Scientist: The target is a cation transport ATPase from Maritimibacter.

Its sequence is: MTMRAKSGLVAALFLLAGCGGQTAGPGAGTPVFGGQVVIAAPRGYCLDPTQRREGPSGAFLLFGTCPGIEGAGPNPVAPAVLTAAVAPGAGDLGPNQMAALADILRGPEGKATLSRSGSSDRVSVASFEQTDDLLVIRARDGDTIDLSEDYWRAVFPQSGALVTLTVSGTAATPLDPATGKSLLLAFTKAVRRASPKSRPAPPSETDTSTGDKGLRSLLNRLL

The starting minibinder is: MLKEKVKELLFDYPDEDTEEVTKEIEEAIKRNSKDEETQEILFELIFLLIVDNFLLKSYIKNK

Folding the sequences together gives this model.
Amino acid sequence: MTMRAKSGLVAALFLLAGCGGQTAGPGAGTPVFGGQVVIAAPRGYCLDPTQRREGPSGAFLLFGTCPGIEGAGPNPVAPAVLTAAVAPGAGDLGPNQMAALADILRGPEGKATLSRSGSSDRVSVASFEQTDDLLVIRARDGDTIDLSEDYWRAVFPQSGALVTLTVSGTAATPLDPATGKSLLLAFTKAVRRASPKSRPAPPSETDTSTGDKGLRSLLNRLL
Amino acid sequence: MLKEKVKELLFDYPDEDTEEVTKEIEEAIKRNSKDEETQEILFELIFLLIVDNFLLKSYIKNK
Repeated sequence: MTMRAKSGLVAALFLLAGCGGQTAGPGAGTPVFGGQVVIAAPRGYCLDPTQRREGPSGAFLLFGTCPGIEGAGPNPVAPAVLTAAVAPGAGDLGPNQMAALADILRGPEGKATLSRSGSSDRVSVASFEQTDDLLVIRARDGDTIDLSEDYWRAVFPQSGALVTLTVSGTAATPLDPATGKSLLLAFTKAVRRASPKSRPAPPSETDTSTGDKGLRSLLNRLL
Repeated sequence: MLKEKVKELLFDYPDEDTEEVTKEIEEAIKRNSKDEETQEILFELIFLLIVDNFLLKSYIKNK
């Protein structure tokens, strides 16, 4: 297990405060939990920094089209909203847990958690697809909130964290199933490529990232 | 404890929605699996889904 420590006053440039101005170019990632996971989006989708949240138990990021968010930038393959939600503690997420999640989501209580509009009566799951460490969910929510009825989620472990990604088309331009799935998989690949794979051996005293916001000591694998 | 995790990240989340959804889903998790490790992973994953849904809904309403 790699210990991370903040290093010295080079980061004293924190006096710049307005961290919303700290942008990376297209395809660059946004670190969460001190860089434990780095959330990068496919080409054409840009972080909306006003929607970012991070607390001890989880983080959330939202990406719109680069033209929509920044007024410029690469064109997306389709109009869509992309989101990521990350929990820094990981369990051993495997096929049994993915199957259990699918069973819950087919039931009424789980459908309530899939509802984007507050009405579980119009929510259904169209498919679940599993690989070794990835669950892909195609869901439907018939109550529109300016988003398309169909949407896609990915659930996977990454760098000791649990990650969920969501791809939603717009009501005016719904994603076709192949495009929605492909975009979700591209998003998954972007996150996996941007995130650490494992601890270095030997451990580096790299002090640019830290998970020490109290989260780690409280999230000691609640298995 | 799902309620507490949701309120930690979504400190402006309405209490009524939090209490009803979290109570019922925690019971569904326990009915679905007796394995504590699986229950804890399911709590984390459902927590992420709730957070995503709430924040996405809030974003769309304010757009």

Colleague: Every structure and binding outcome here is a computed prediction, not a measurement.

Scientist: The first trial is Tyr59Ile, in binder helix 3, where the tyrosine rests against target Gln51 and Leu62. Would you keep it or drop it?

Colleague: Either way; predicted binding hardly shifts, so the starting design remains the reference, our best so far. Isoleucine retains both contacts and adds target Phe60, suggesting that the ring is dispensable.

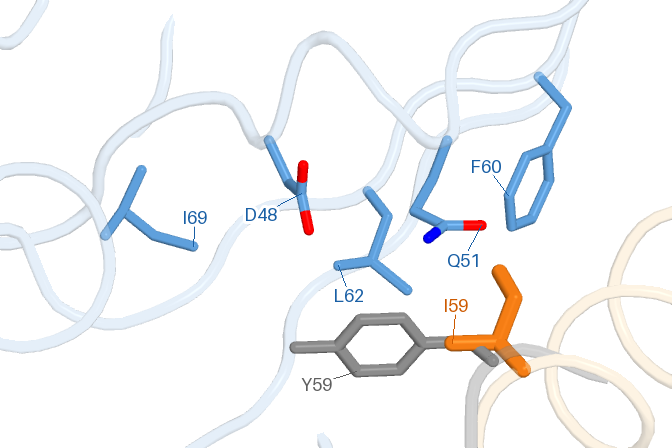
Tyr59Ile is shown with the old side chain in gray, the new in orange, and target residues including Gln51, Phe60 and Leu62 in blue. Dashes in these pictures mark polar contacts in a single prediction; the discussion ignores those that don't recur across predictions.

Scientist: Binder Asn53, in helix 3, hydrogen-bonds to target Arg153 and the backbone of Thr113. Would you expect Asn53Gln to destabilise the complex?

Colleague: No, the complex is predicted to be stabilised, and this becomes the reference. Glutamine lies against target Leu114 and hydrogen-bonds to its backbone and to target Tyr151. The extra methylene probably brings the amide within reach of better partners.

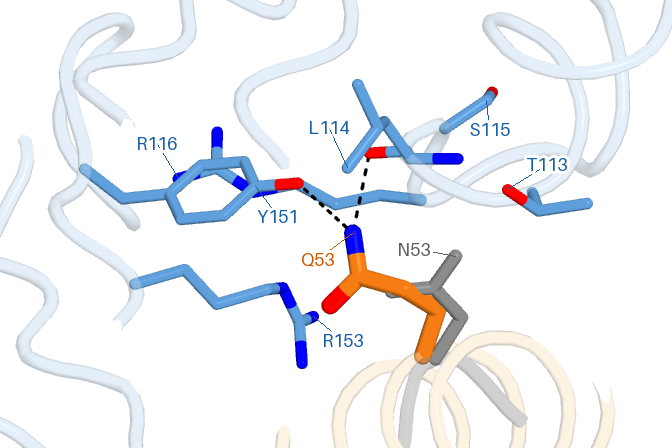
Asn53Gln is shown among target Thr113, Leu114, Tyr151 and Arg153.

Scientist: One turn earlier, binder Leu49 sits against target Leu105 and Arg153. Which binds more strongly, Leu49Trp or the reference?

Colleague: The reference, by a wide predicted margin. The variant cannot be placed reliably on the target, so its contacts are uncertain. The indole may be too bulky for this site.

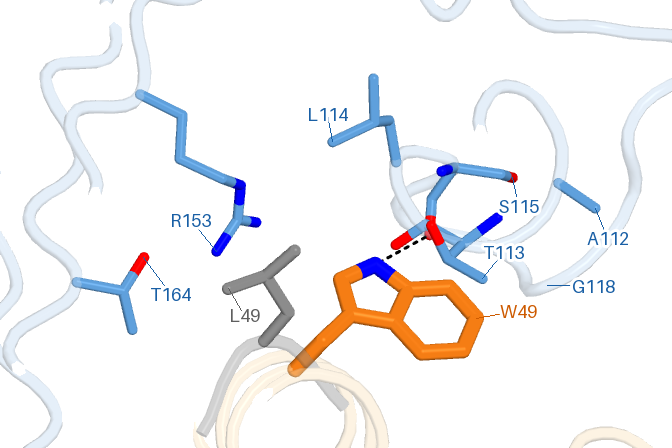
Leu49Trp is shown with target Thr113, Leu114 and Arg153.

Scientist: Neighbouring binder Leu48 covers target Ala85, Val86, Ala87, Leu162 and Thr164. Would you keep Leu48Ala combined with Leu49Ile?

Colleague: Drop it; predicted binding suffers badly. Alanine only grazes those strands, while isoleucine keeps leucine's partners and adds target Thr113 and Thr164. Lost hydrophobic burial at position 48 is a plausible cause, but either substitution could contribute.

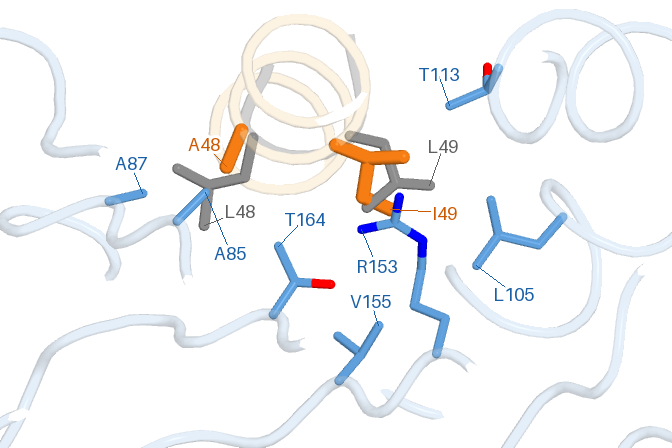
Leu48Ala and Leu49Ile are shown with target Ala85, Ala87, Leu105, Arg153 and Thr164.

Scientist: Lys63, at the binder's tail, has no lasting target contact. Would Lys63Arg destabilise the complex?

Colleague: Yes, severely, according to the prediction. Arginine finds no steady partner either. Elsewhere, target Arg53 loses its backbone hydrogen bond with binder Leu9 and its salt bridge with binder Asp12, but the local contacts don't explain why.

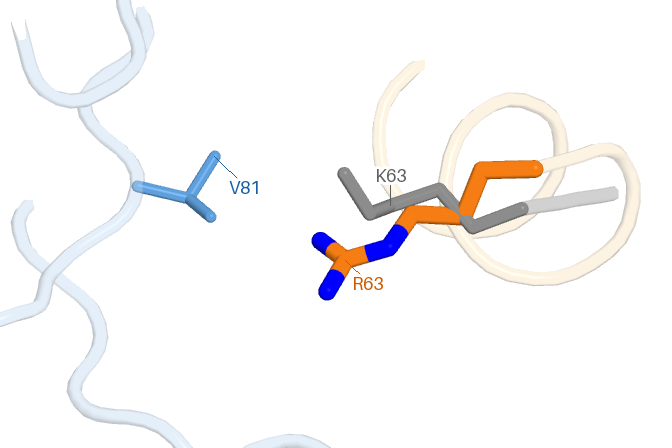
Lys63Arg is shown with target Val81.

Scientist: Binder Glu8, in helix 1, touches target Pro56 and hydrogen-bonds to Ser57, while binder Tyr59 meets target Gln51, Leu62 and Val81. How does Glu8Ser with Tyr59Trp rank against the reference?

Colleague: The reference is predicted to bind far more strongly. Tryptophan keeps the same partners, but serine loses contact and the binder shifts. Serine may be too short to reach, although the larger ring could also disturb the fit.

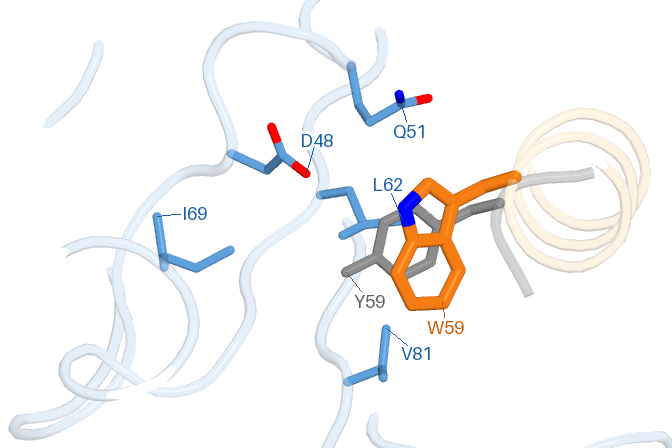
Tyr59Trp is shown beside target Gln51, Leu62 and Val81.

Scientist: Binder Lys5, in helix 1, just brushes target Ser57. Would you keep Lys5Arg together with Leu49Ile, at the site facing target Leu105 and Arg153?

Colleague: Drop it; modelled binding weakens. Arginine settles against target Ser57, while isoleucine trades target Leu105 for Thr113. Isoleucine branches closer to the backbone, which may suit this helical site less well, though its effect isn't isolated.

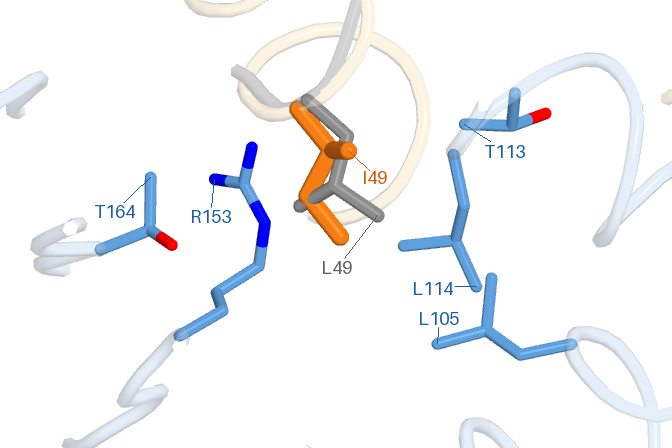
Leu49Ile is shown with target Leu105, Thr113 and Arg153.

Scientist: Binder Ile60, late in helix 3, leans on target loop residues Ile145 and Leu147. Would you expect Ile60Phe to destabilise the complex?

Colleague: Yes, a large destabilisation is predicted. The ring meets target Val81, Asp146 and Leu147 but leaves Ile145. It probably cannot fit the loop as isoleucine does, despite being hydrophobic.

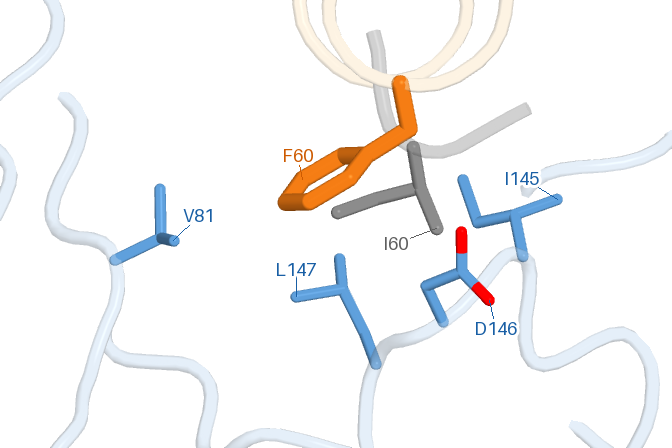
Ile60Phe is shown with target Val81, Ile145, Asp146 and Leu147.

Scientist: Binder Leu9 ends helix 1 against target Arg53, Glu54 and Gly58, and binder Leu10 grazes that arginine. Rank Leu9Ile with Leu10Gln against the reference.

Colleague: The reference is expected to bind more strongly. Neither new residue holds a target contact, and binder Asp12 loses its salt bridge. Side-chain shape at position 9 may matter, but the pair cannot be separated.

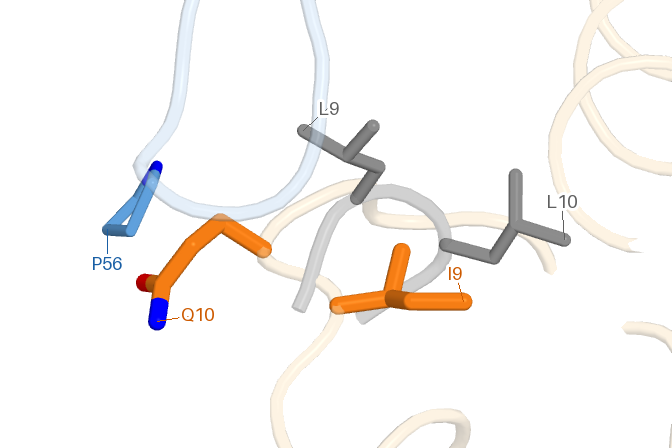
Leu9Ile and Leu10Gln are shown with target Pro56, with the old binder overlaid on the new pose.

Scientist: Would you keep Leu9Gln alone, replacing that same leucine beside target Arg53?

Colleague: Drop it; predicted binding suffers. Glutamine only skims target Gly55 and Gly58. The backbone hydrogen bond to target Arg53 goes, as do binder Glu8's hydrogen bonds and Asp12's salt bridge. A well-fitting hydrophobic side chain probably holds these polar interactions in place.

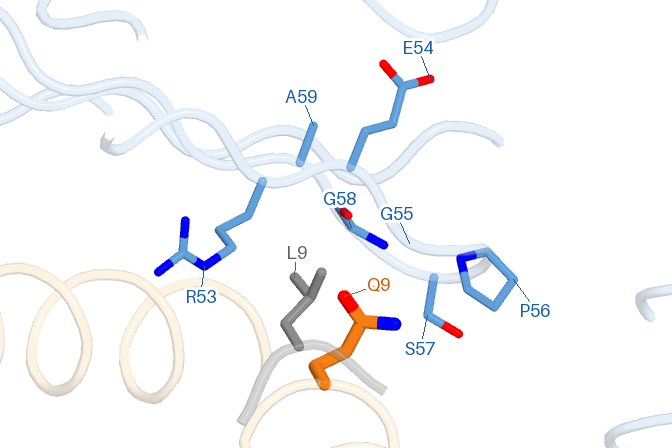
Leu9Gln is shown along the target stretch from Arg53 to Ala59.

Scientist: Binder Asn32, in helix 2, touches target Ile104, and binder Leu55, in helix 3, lies against target Arg53 and Phe60. Would Asn32His with Leu55Glu destabilise the complex?

Colleague: Yes, the predicted loss is large. Yet histidine adds target Ala100 and Asp103, and glutamate forms a salt bridge with target Arg53. Burying a charge beside target Phe60 may cost more than the bridge returns, though either substitution could be responsible.

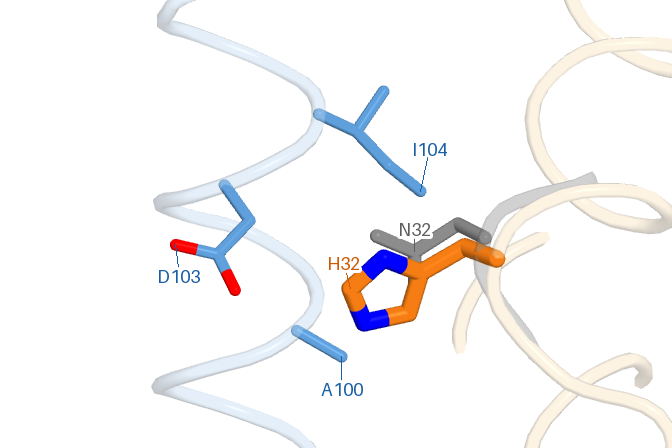
Asn32His is shown with target Ala100, Asp103 and Ile104.

Scientist: Binder Ile25, in helix 2, rests on target Glu109 and Thr113, while binder Lys57, in helix 3, touches target Ile145. Which binds more strongly, Ile25Tyr with Lys57Glu or the reference?

Colleague: The reference, by far, in the prediction. Tyrosine keeps target Glu109 and hydrogen-bonds to Thr113, but glutamate leaves target Ile145 and scarcely reaches Arg116 and Ser117. The binder shifts, perhaps from the added bulk, the charge reversal or both.

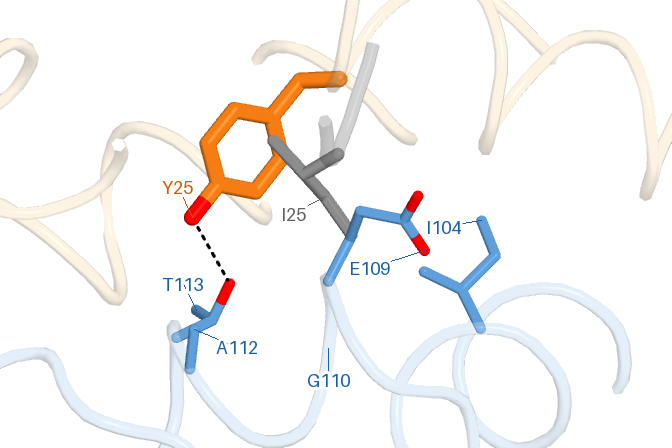
Ile25Tyr is shown with target Ile104, Glu109 and Thr113.

Scientist: Would you keep Leu9Phe with Asn32Tyr, replacing the leucine against target Arg53, Glu54 and Gly58 and the asparagine against target Ile104?

Colleague: Keep it; predicted binding improves, and both join Asn53Gln in the reference. Phenylalanine preserves the backbone hydrogen bond to target Arg53 and exchanges target Glu54 for Ala59 and Phe60. Tyrosine spreads across target Ala100, Asp103 and Ile104, hydrogen-bonding to the aspartate. Both rings plausibly bury more surface, but neither can take the credit alone.

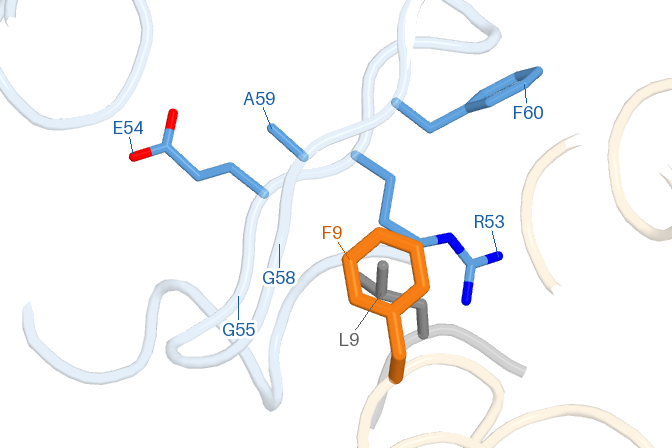
Leu9Phe is shown with target Arg53, Gly58, Ala59 and Phe60.

Scientist: Binder Glu44, in helix 3, lies against target Leu162. Would you expect Glu44Thr to destabilise the complex?

Colleague: Yes, it is predicted to be less stable. Threonine keeps that contact, so local packing doesn't explain the loss, though binder Asp12's distant salt bridge disappears. Threonine's weaker preference for helices may contribute.

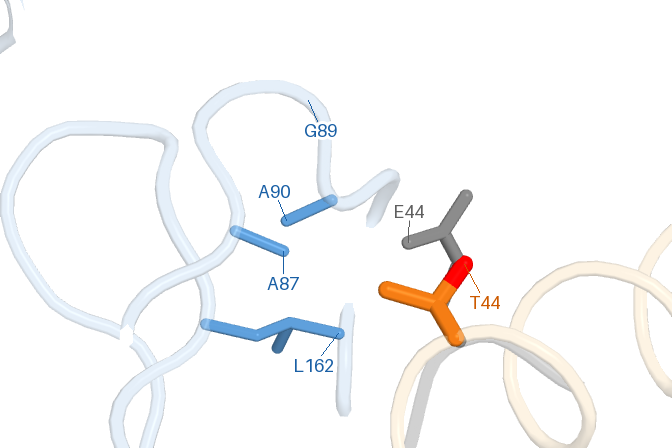
Glu44Thr is shown with target Ala87, Ala90 and Leu162.

Scientist: Binder Leu55 still sits against target Arg53 and Phe60. Rank Leu55Asn against the reference.

Colleague: The reference is predicted to be much stronger. Asparagine retains only target Phe60, the binder shifts, and binder Phe9 loses much of its packing. Together with the glutamate trial, this suggests that position 55 needs a nonpolar side chain.

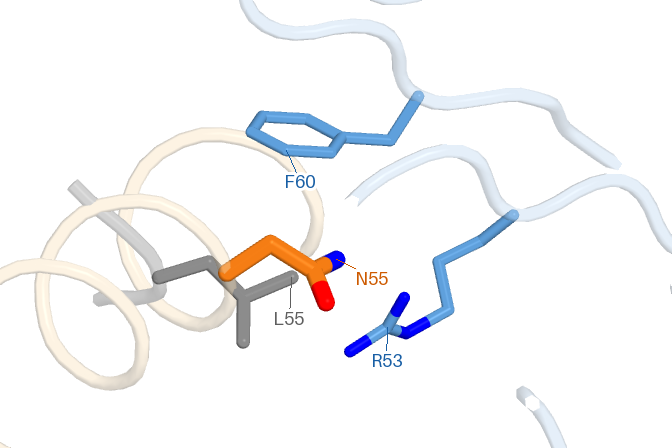
Leu55Asn is shown with target Arg53 and Phe60.

Scientist: Would you keep Leu49Ile with Ile60Glu? The old residues meet target Leu105 and Arg153, and target Ile145 and Leu147, respectively.

Colleague: Drop it; computed binding falls sharply. Both positions keep their partners, isoleucine adds target Thr113, and glutamate hydrogen-bonds to the backbone of target Ile145, Asp146 and Leu147. Those contacts don't explain the loss, but Leu49Ile is suspect because it recurs in weakened variants.

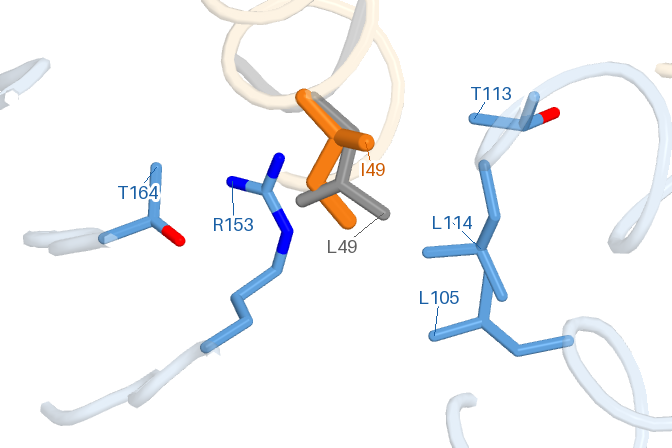
Leu49Ile is shown among target Leu105, Thr113, Leu114, Arg153 and Thr164.

Scientist: Binder Thr38, early in helix 3, has no persistent target contact in the reference. Would Thr38Asp destabilise the complex?

Colleague: No, predicted stability stays about the same, and the reference stands. Aspartate gains a hydrogen bond to target Gln97, which may merely replace bonds to water.

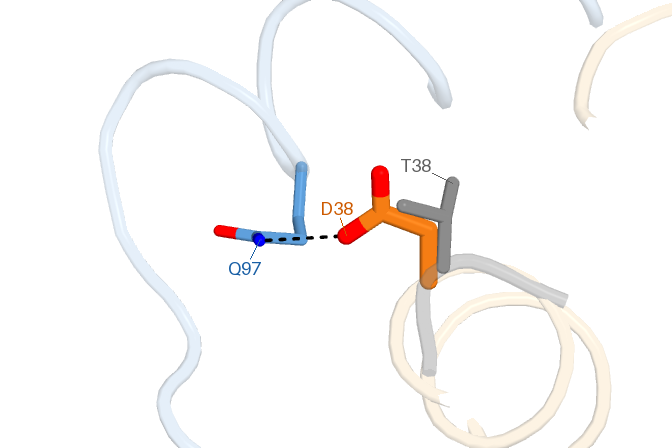
Thr38Asp is shown with target Gln97.

Scientist: Binder Glu24, in helix 2, hardly reaches target Glu109. How does Glu24Lys rank when paired with Ile60Glu, again replacing the isoleucine against target Ile145 and Leu147?

Colleague: Variant and reference look equivalent in the prediction, so neither substitution is carried forward. Lysine also only brushes target Glu109, while glutamate makes the same backbone hydrogen bonds as before. Glutamate thus seems tolerable, which further implicates Leu49Ile, unless the lysine is offsetting a loss.

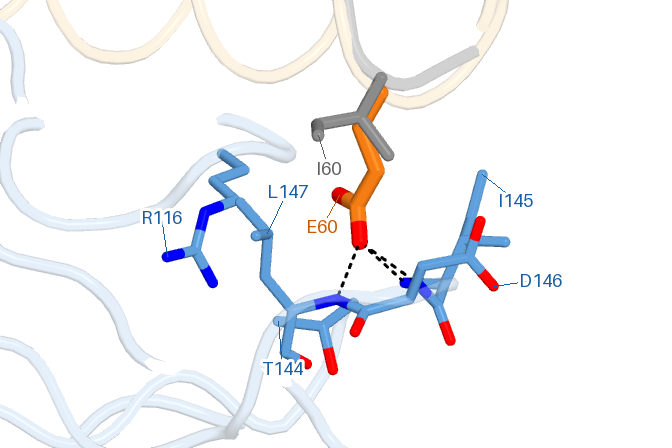
Ile60Glu is shown with target Thr144, Ile145, Asp146 and Leu147.

Scientist: Which design comes out best overall?

Colleague: The one carrying Leu9Phe, Asn32Tyr and Asn53Gln. It is predicted to bind better than the start, with a confidently modelled interface.

Its sequence is: MLKEKVKEFLFDYPDEDTEEVTKEIEEAIKRYSKDEETQEILFELIFLLIVDQFLLKSYIKNK

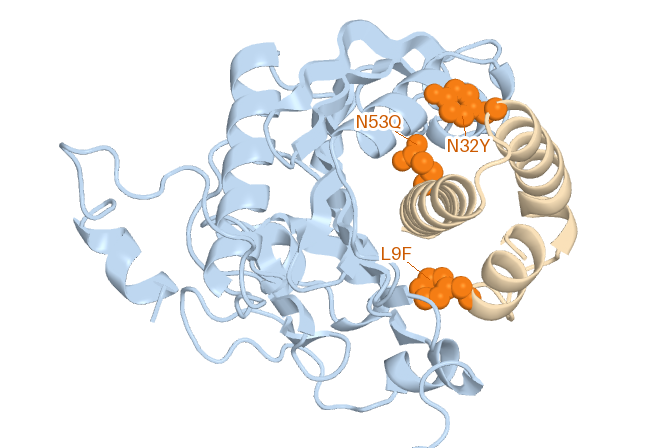
The whole final complex is shown with the target in pale blue, the binder in pale orange and the changed side chains as orange spheres.

Scientist: So what does this target want from a binder?

Colleague: The predictions favor a hydrophobic face on binder helix 3, with leucines at 48, 49 and 55. Beside them, binder Asp52 pairs with target Arg153, and glutamine at 53 reaches target Leu114 and Tyr151. On the flanking helices, they favor binder Phe9 and Tyr32 together, with Glu8 and Asp12 holding target Ser57 and Arg53. Binder position 59 accepts tyrosine or isoleucine, 38 accepts threonine or aspartate, and 60 takes isoleucine or apparently glutamate.

They argue against large rings at binder positions 49 and 60, polar side chains at 9 and 55, threonine at 44 and, for unclear reasons, arginine at 63. Isoleucine at 49 and alanine at 48 also look unfavorable, though that evidence comes only from paired substitutions.